# Side-chain requirements of an antibody Fv against the mRNA interferase PemK

A surface that mixes long, basic side chains with acidic groups and small hydrophobic patches is an awkward partner: a binder must cover the nonpolar parts without stranding charges away from water. This site on PemK, an mRNA interferase from Gammaproteobacteria, poses that problem for an antibody Fv. All structures and changes in binding described here are predictions, not measurements.

Target sequence: MVKFHPKKGTLLCCDFSVGFKAPEMVKIRPVVVVSPKLPGRPELCTVVPISSVEPTPLQQYHHKMNIDSLTPRLQQTDCWAKCDMIYTVALERLDRLREKEKSGKRVYLSKQITKEDLQAIEIAILNGLGLKKFLG

Starting design: VH: EVQLVQSGAEVKKPGESLKISCKGSGYTFTNYGIGWVRQMPGKGLEWMGIIYMDSLDIRYSPSFQGQVTISADKSITTAYLQWSSLKASDTAMYYCARFEITIRKSTLHWGQGTLVTVSS VL: DIVMTQTPLSSPVTLGQPASISCRSSQSLDDILNFEHLYWLQQRPGQPPRLLIYEADVRDSGVPDRFSGSGAGTDFTLKISRVEAEDVGVYYCMQTLKEPVTFGGGTKVEIK

Predicted structure:
Amino acid sequence: MVKFHPKKGTLLCCDFSVGFKAPEMVKIRPVVVVSPKLPGRPELCTVVPISSVEPTPLQQYHHKMNIDSLTPRLQQTDCWAKCDMIYTVALERLDRLREKEKSGKRVYLSKQITKEDLQAIEIAILNGLGLKKFLG
Amino acid sequence: EVQLVQSGAEVKKPGESLKISCKGSGYTFTNYGIGWVRQMPGKGLEWMGIIYMDSLDIRYSPSFQGQVTISADKSITTAYLQWSSLKASDTAMYYCARFEITIRKSTLHWGQGTLVTVSS
Amino acid sequence: DIVMTQTPLSSPVTLGQPASISCRSSQSLDDILNFEHLYWLQQRPGQPPRLLIYEADVRDSGVPDRFSGSGAGTDFTLKISRVEAEDVGVYYCMQTLKEPVTFGGGTKVEIK
Repeated sequence: MVKFHPKKGTLLCCDFSVGFKAPEMVKIRPVVVVSPKLPGRPELCTVVPISSVEPTPLQQYHHKMNIDSLTPRLQQTDCWAKCDMIYTVALERLDRLREKEKSGKRVYLSKQITKEDLQAIEIAILNGLGLKKFLG
Repeated sequence: EVQLVQSGAEVKKPGESLKISCKGSGYTFTNYGIGWVRQMPGKGLEWMGIIYMDSLDIRYSPSFQGQVTISADKSITTAYLQWSSLKASDTAMYYCARFEITIRKSTLHWGQGTLVTVSS
Repeated sequence: DIVMTQTPLSSPVTLGQPASISCRSSQSLDDILNFEHLYWLQQRPGQPPRLLIYEADVRDSGVPDRFSGSGAGTDFTLKISRVEAEDVGVYYCMQTLKEPVTFGGGTKVEIK
């Protein structure tokens, strides 16, 4: 359970299973936090989802994640940030990612993605919003 | 408290129609799906299908597609399982079940069952 | 369809002794977030099924701690550390990773 606003660039899971319908994001998905804590919004967080399905064609609002940004289970497959799918969610939808030790014991963790990936995600967000003029 | 209360036992003849019900209470009905499970006498459990209450999307097991109709009435928090023409082989116990799919836990709740007997 | 294979089919047990039930799936039941979509159900004689274990190893509320689940991937086990008279019934594994939802064939636990 996430009790406080996570840092921008934190990799977590998010429960989209209630209140969302296709083609919106549905199910429980990995996400990256893309907003800082904002004054007056203590219980809301903005995220973009991570998918293991390769987008075809790859668009400017997609970003292939560096393996160094991913937790062990997610490293077993290629992952893409879908930066056109920007969601502001309650913190109660967020939790740490689950991993398993060899014993089968559950371990819960979060991870800060690389600076390179965070920057690429921010650029992809601007592309997804039609804000190319701010890319310089 | 979550409860699933099913309609009472039925005794029918082959060729008759039947609609049995599963009424949910103690939770937000539209946030979950209601599934139907058959148990033939002395046999195991068989999933028949599910209706998702938010979208009214219905998904059938291939073994039951075209054999039964699943439906719901949100206004009275009730799901239904229906046959247009019963066969003797439909004699079984029928359970409804609610699936809770949340990040924190994935629990389920069972109705008490409806015994359907189809005989000449 | 994911095939669920339970062994044994019948487990007669002396009162107070342990029982162990195996469930094997034809495909891994783990998703990319490491949720195990495996349940254990108990069905006492004349009663509806009852949830015992979800996510392979988490006891449902009110389930005694003599019941424990373990396993991952394709191999799962339910253990009863000390069988009591009230534990008589049929136990099923169930998967919800992919539709159609499928069950194991059941294991009858009885006192010998």

Numbering is sequential along each chain and follows no antibody scheme. Binder residues are marked heavy or light, and all others belong to the target. Each variant is built on and compared with the current lead, initially the starting design.

## CDR-H3 and CDR-L2

The first variant, heavy R104Y, replaces a CDR-H3 arginine that rests against target M1. The result is a large predicted loss. The complex cannot be modelled reliably, so no contacts are available to explain it.

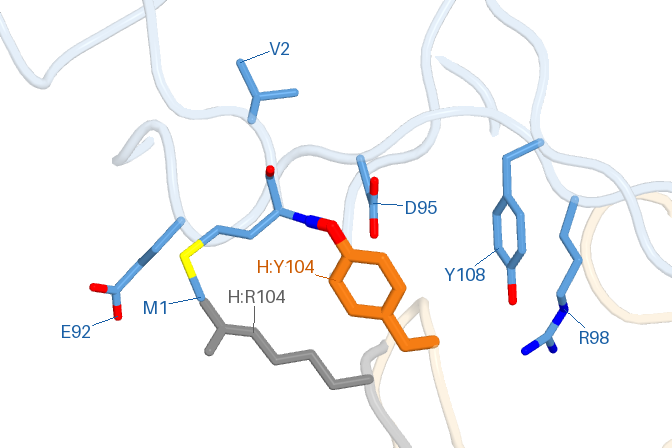
Heavy R104Y, with the old side chain in gray, the new one in orange and target residues, including M1, D95 and Y108, in blue. Only one of the repeated predictions is pictured each time, with dashes for its possible hydrogen bonds; the text counts only contacts that most of the models share.

Light V58I enlarges a CDR-L2 valine that only grazes target R106. It gives a predicted gain and becomes the current lead. The isoleucine makes no persistent target contact in this model, and light L33 loses touch with C13, so the contacts leave the gain unexplained.

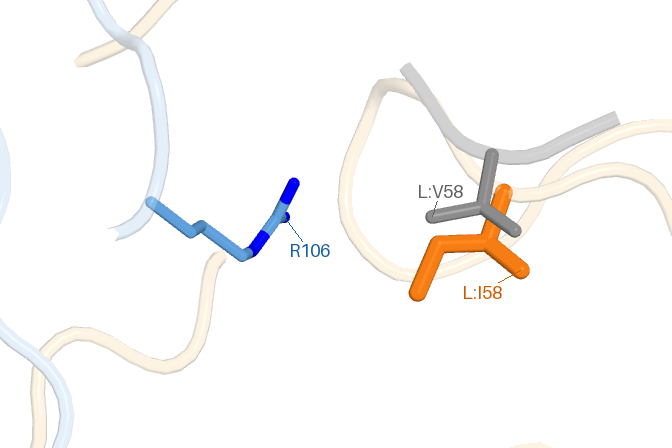
Light V58I beside target R106.

Heavy R104L is next paired with light D31E. In the current lead, the arginine touches M1, hydrogen bonds to the backbone of E92 and L94, and forms a salt bridge with D95; the aspartate makes a backbone hydrogen bond to R73. A large predicted loss follows, with no dependable binding geometry. Leucine cannot reproduce the arginine's polar bonds, a plausible cause, although light D31E may contribute.

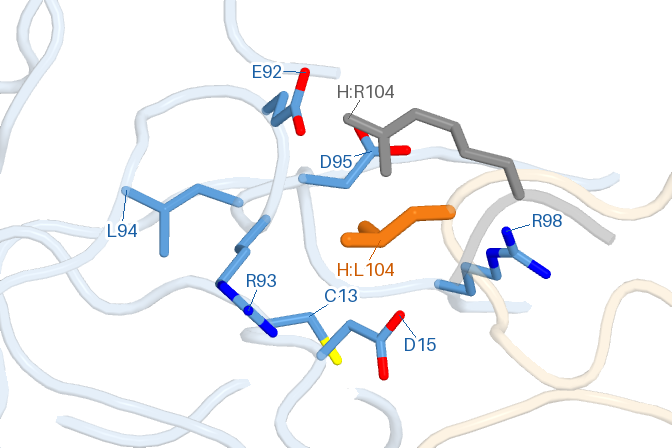
Heavy R104L with target residues including E92, L94 and D95.

## CDR-L1 and CDR-H3

Heavy E100R reverses the charge of a residue with no stable target contact, while light L33V shortens a leucine lying against I28, R29 and P30. Together they yield a predicted gain, and both are carried forward. The new arginine forms a salt bridge with D15 and leans on V18, and the valine fits against C13, R29 and P30. Heavy I103 also trades a backbone hydrogen bond to D15 for one to R98. Placing a positive charge near D15 probably helps, but neither substitution is tested alone.

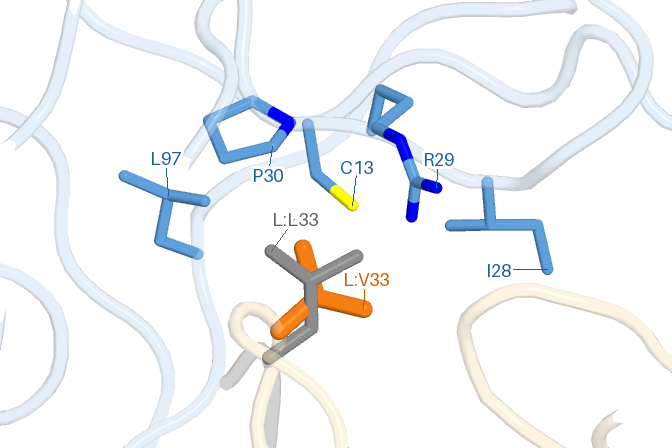
Light L33V among target C13, I28, R29 and P30.

Another variant combines heavy S106A, at a serine with no lasting target contact, and light D30L, at an aspartate salt-bridged to R73. This pair joins the current lead with a predicted gain. The alanine remains unengaged, the leucine lies against R73, and light E55 gains a salt bridge with R106, while light F35 loosens from I28 and R98. Arginine has a nonpolar stem, and covering it may compensate for the lost ion pair, though the alanine's share is unknown.

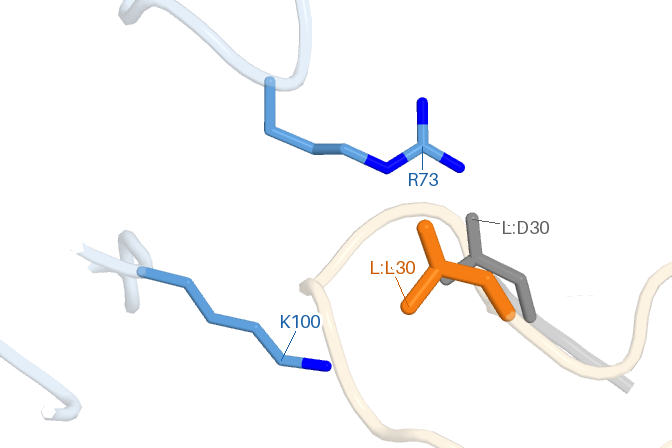
Light D30L with target R73 and K100.

Light I32V and light F35L shrink two hydrophobic residues. The isoleucine nestles among R29, P30, S51, S52 and L74, whereas the phenylalanine merely brushes R98. The predicted loss is large. Leucine makes closer contact with R98, but valine only skims its neighbours, suggesting that an underfilled site at light position 32 is the main cost.

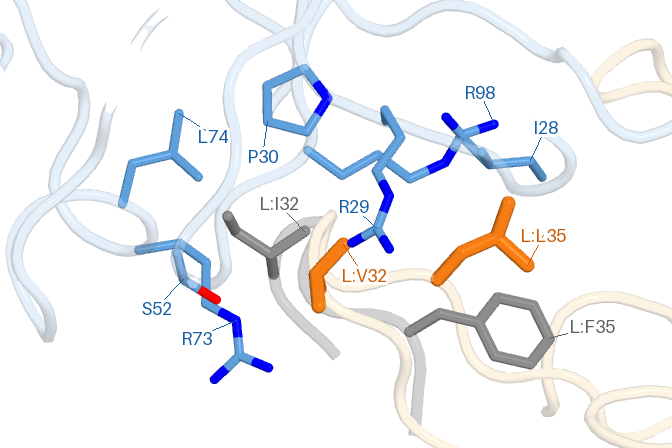
Light I32V and light F35L with target residues including R29, P30, L74 and R98.

Heavy R104Y is then applied to the current lead, where the arginine pairs with D95, touches Y108 and sits near the like charge of R96. Here too it brings a large predicted loss. Tyrosine contacts M1 and D95 and hydrogen bonds to the backbone of E92 and L94, but cannot form a salt bridge. The bridge between heavy R100 and target D15 also disappears. The new contacts apparently do not repay the lost charge pairing.

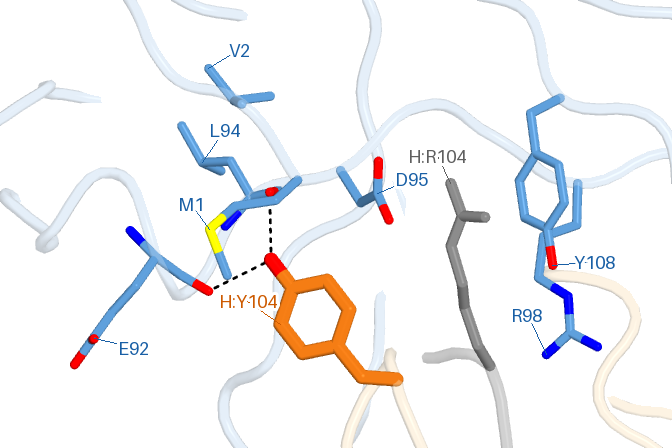
Heavy R104Y with target residues including M1, E92, L94 and D95.

Light I32Y and light V33E alter neighbours that both contact R29 and P30, with the isoleucine also reaching S51, S52 and L74, and the valine C13 and I28. The variant shows a large predicted loss and cannot be placed confidently on the target. Tyrosine may be too bulky, and glutamate may be costly to bury against a largely nonpolar patch.

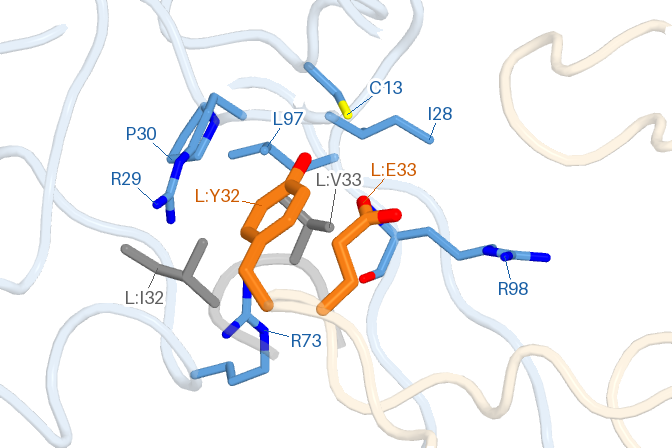
Light I32Y and light V33E with target residues including C13, I28, R29 and P30.

## The basic patch around target R98 and R106

Heavy R100Y and light E55Q each remove a charge. The arginine pairs with D15 and touches V18; the glutamate bridges to R98 and R106 and makes a backbone hydrogen bond to R106. Their combined effect is a large predicted loss. Tyrosine retains only the V18 contact, while glutamine keeps the backbone bond and hydrogen bonds to R98. Heavy I103 and light N34 lose their backbone bonds to R98. The missing salt bridges on either chain could be responsible.

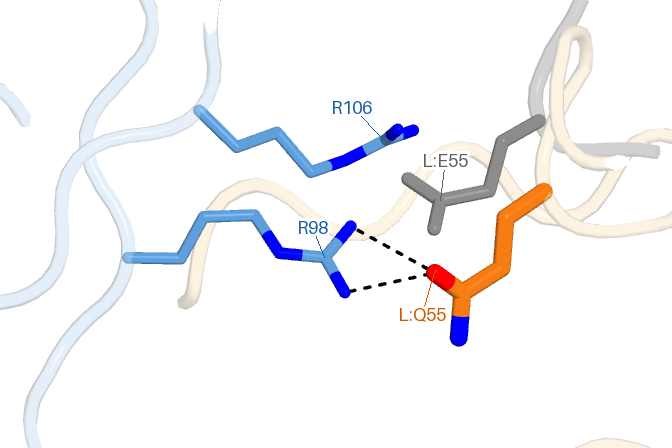
Light E55Q with target R98 and R106.

Light N34D accompanies light D57I. The asparagine lies against R73 and R98 and shares backbone-mediated hydrogen bonds with R98, while the original aspartate pairs with R106. A large predicted loss results. Light D34 bridges to R73 and touches R98 and E99, but lacks the asparagine's hydrogen bonds. Light I57 finds no regular partner, and R106 also loses its backbone bond from light E55 and its contact with light I58. The added ion pair seems unable to replace this network.

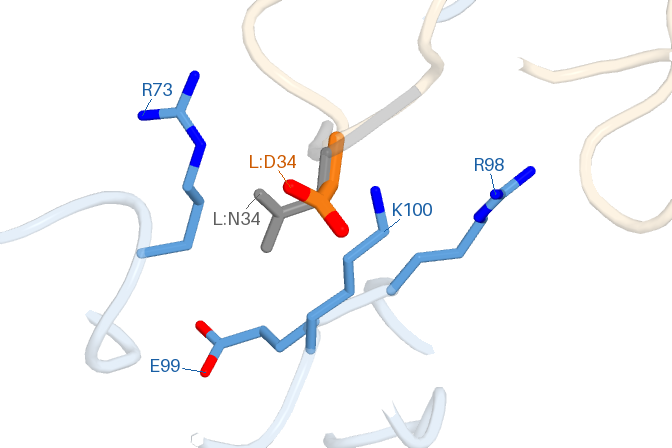
Light N34D with target R73, R98, E99 and K100.

## Around target I28 and neighbouring loops

Light V33G removes the side chain that covers C13, I28, R29 and P30. On its own, it causes a large predicted loss. Glycine scarcely reaches those residues, and a new salt bridge from light D31 to target R29 does not compensate. Lost packing is the likely reason, perhaps compounded by a more flexible loop.

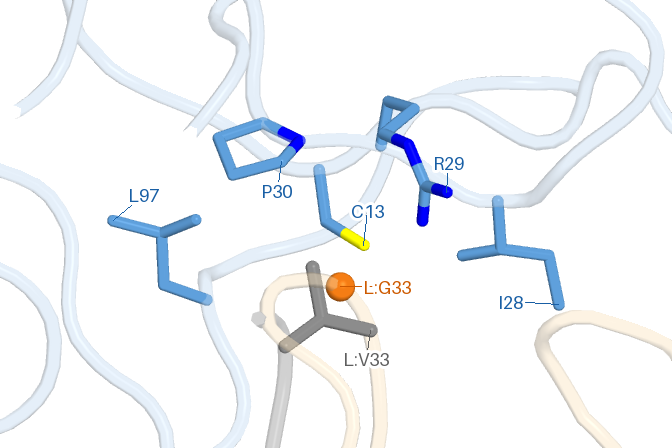
Light V33G with target C13, I28, R29 and P30.

Heavy R104K changes the arginine that engages D95 and Y108, and light L30V shortens the leucine on R73. Predicted binding suffers a large loss. Lysine contacts only M1, valine hardly reaches R73, and heavy R100 separates from D15. Positive charge alone may not replace arginine's broad hydrogen-bonding group, although weaker packing on R73 could also matter.

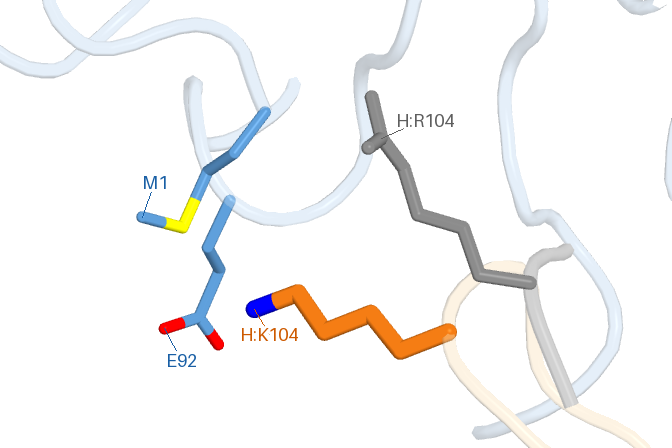
Heavy R104K near target M1 and E92, with the old binder superimposed on the new pose.

Heavy I101Y, at a residue in marginal contact with D15, S17 and I28, is combined with light E55Q, at the glutamate bridging R98 and R106. The outcome is a predicted loss. Tyrosine settles against I28, while glutamine again offers hydrogen bonds without salt bridges. Both variants containing light E55Q fare worse, which implicates the missing charge without isolating it.

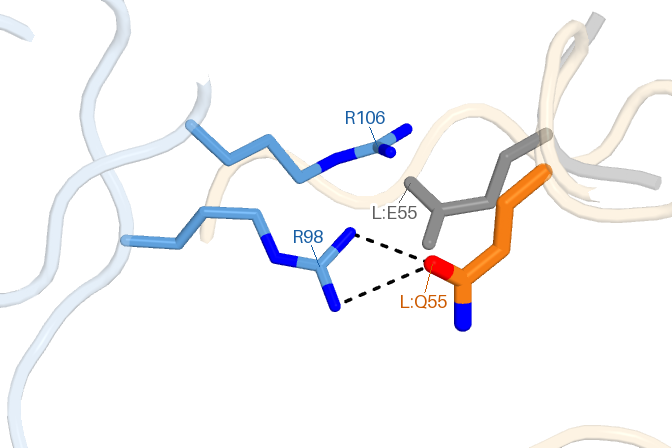
Light E55Q beside target R98 and R106.

Heavy R59W replaces a CDR-H2 arginine that faintly touches A22 and V26. Predicted binding is essentially unchanged, and the current lead is retained. Tryptophan makes no sustained contact; elsewhere, heavy D57 gains a salt bridge with K21 and light I32 slips off R29. The position appears peripheral.

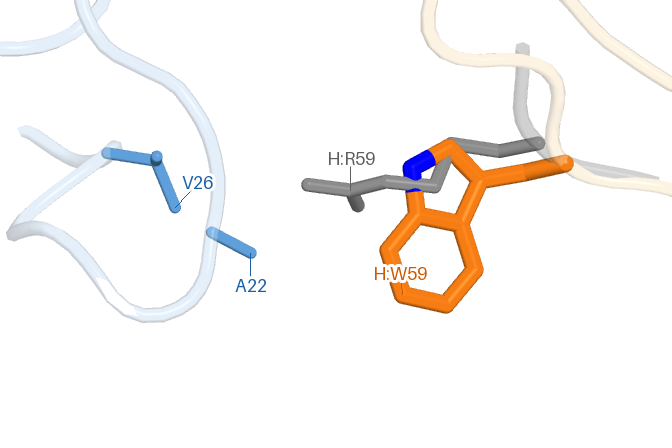
Heavy R59W with target A22 and V26.

## The assembled interface

The best design carries heavy E100R and S106A with light D30L, L33V and V58I, and shows a large predicted gain over the start. Its interface is modelled with confidence, and light I58 here rests against target R106.

Final design: VH: EVQLVQSGAEVKKPGESLKISCKGSGYTFTNYGIGWVRQMPGKGLEWMGIIYMDSLDIRYSPSFQGQVTISADKSITTAYLQWSSLKASDTAMYYCARFRITIRKATLHWGQGTLVTVSS VL: DIVMTQTPLSSPVTLGQPASISCRSSQSLLDIVNFEHLYWLQQRPGQPPRLLIYEADIRDSGVPDRFSGSGAGTDFTLKISRVEAEDVGVYYCMQTLKEPVTFGGGTKVEIK

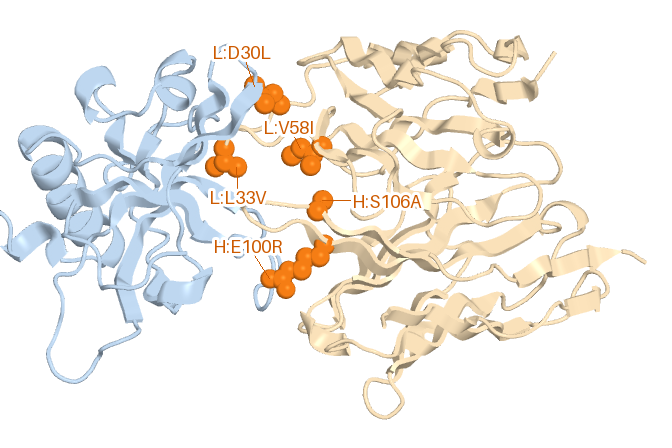
The final complex, with the target pale blue, the binder pale orange and side chains that differ from the start as orange spheres.

The predictions favor matching each patch of PemK with its own chemistry. In CDR-H3, they favor arginines at heavy 100 and 104, facing target D15 and D95, with heavy I103 packed against C13, C14 and I28. In CDR-L1, they favor closely fitted aliphatic residues: light L30 on R73, light I32 between P30 and L74, and light V33 over C13 and I28. Target R98 and R106 are best met by the acidic light E55 and light D57, supported by hydrogen bonds from light N34.

The clearest choices to avoid are tyrosine at heavy 104 and glycine at light 33, each tested alone. Paired substitutions also argue, less directly, against leucine or lysine at heavy 104, resizing light I32, placing a charge at light 33, and neutralizing heavy R100 or the acidic pair in CDR-L2.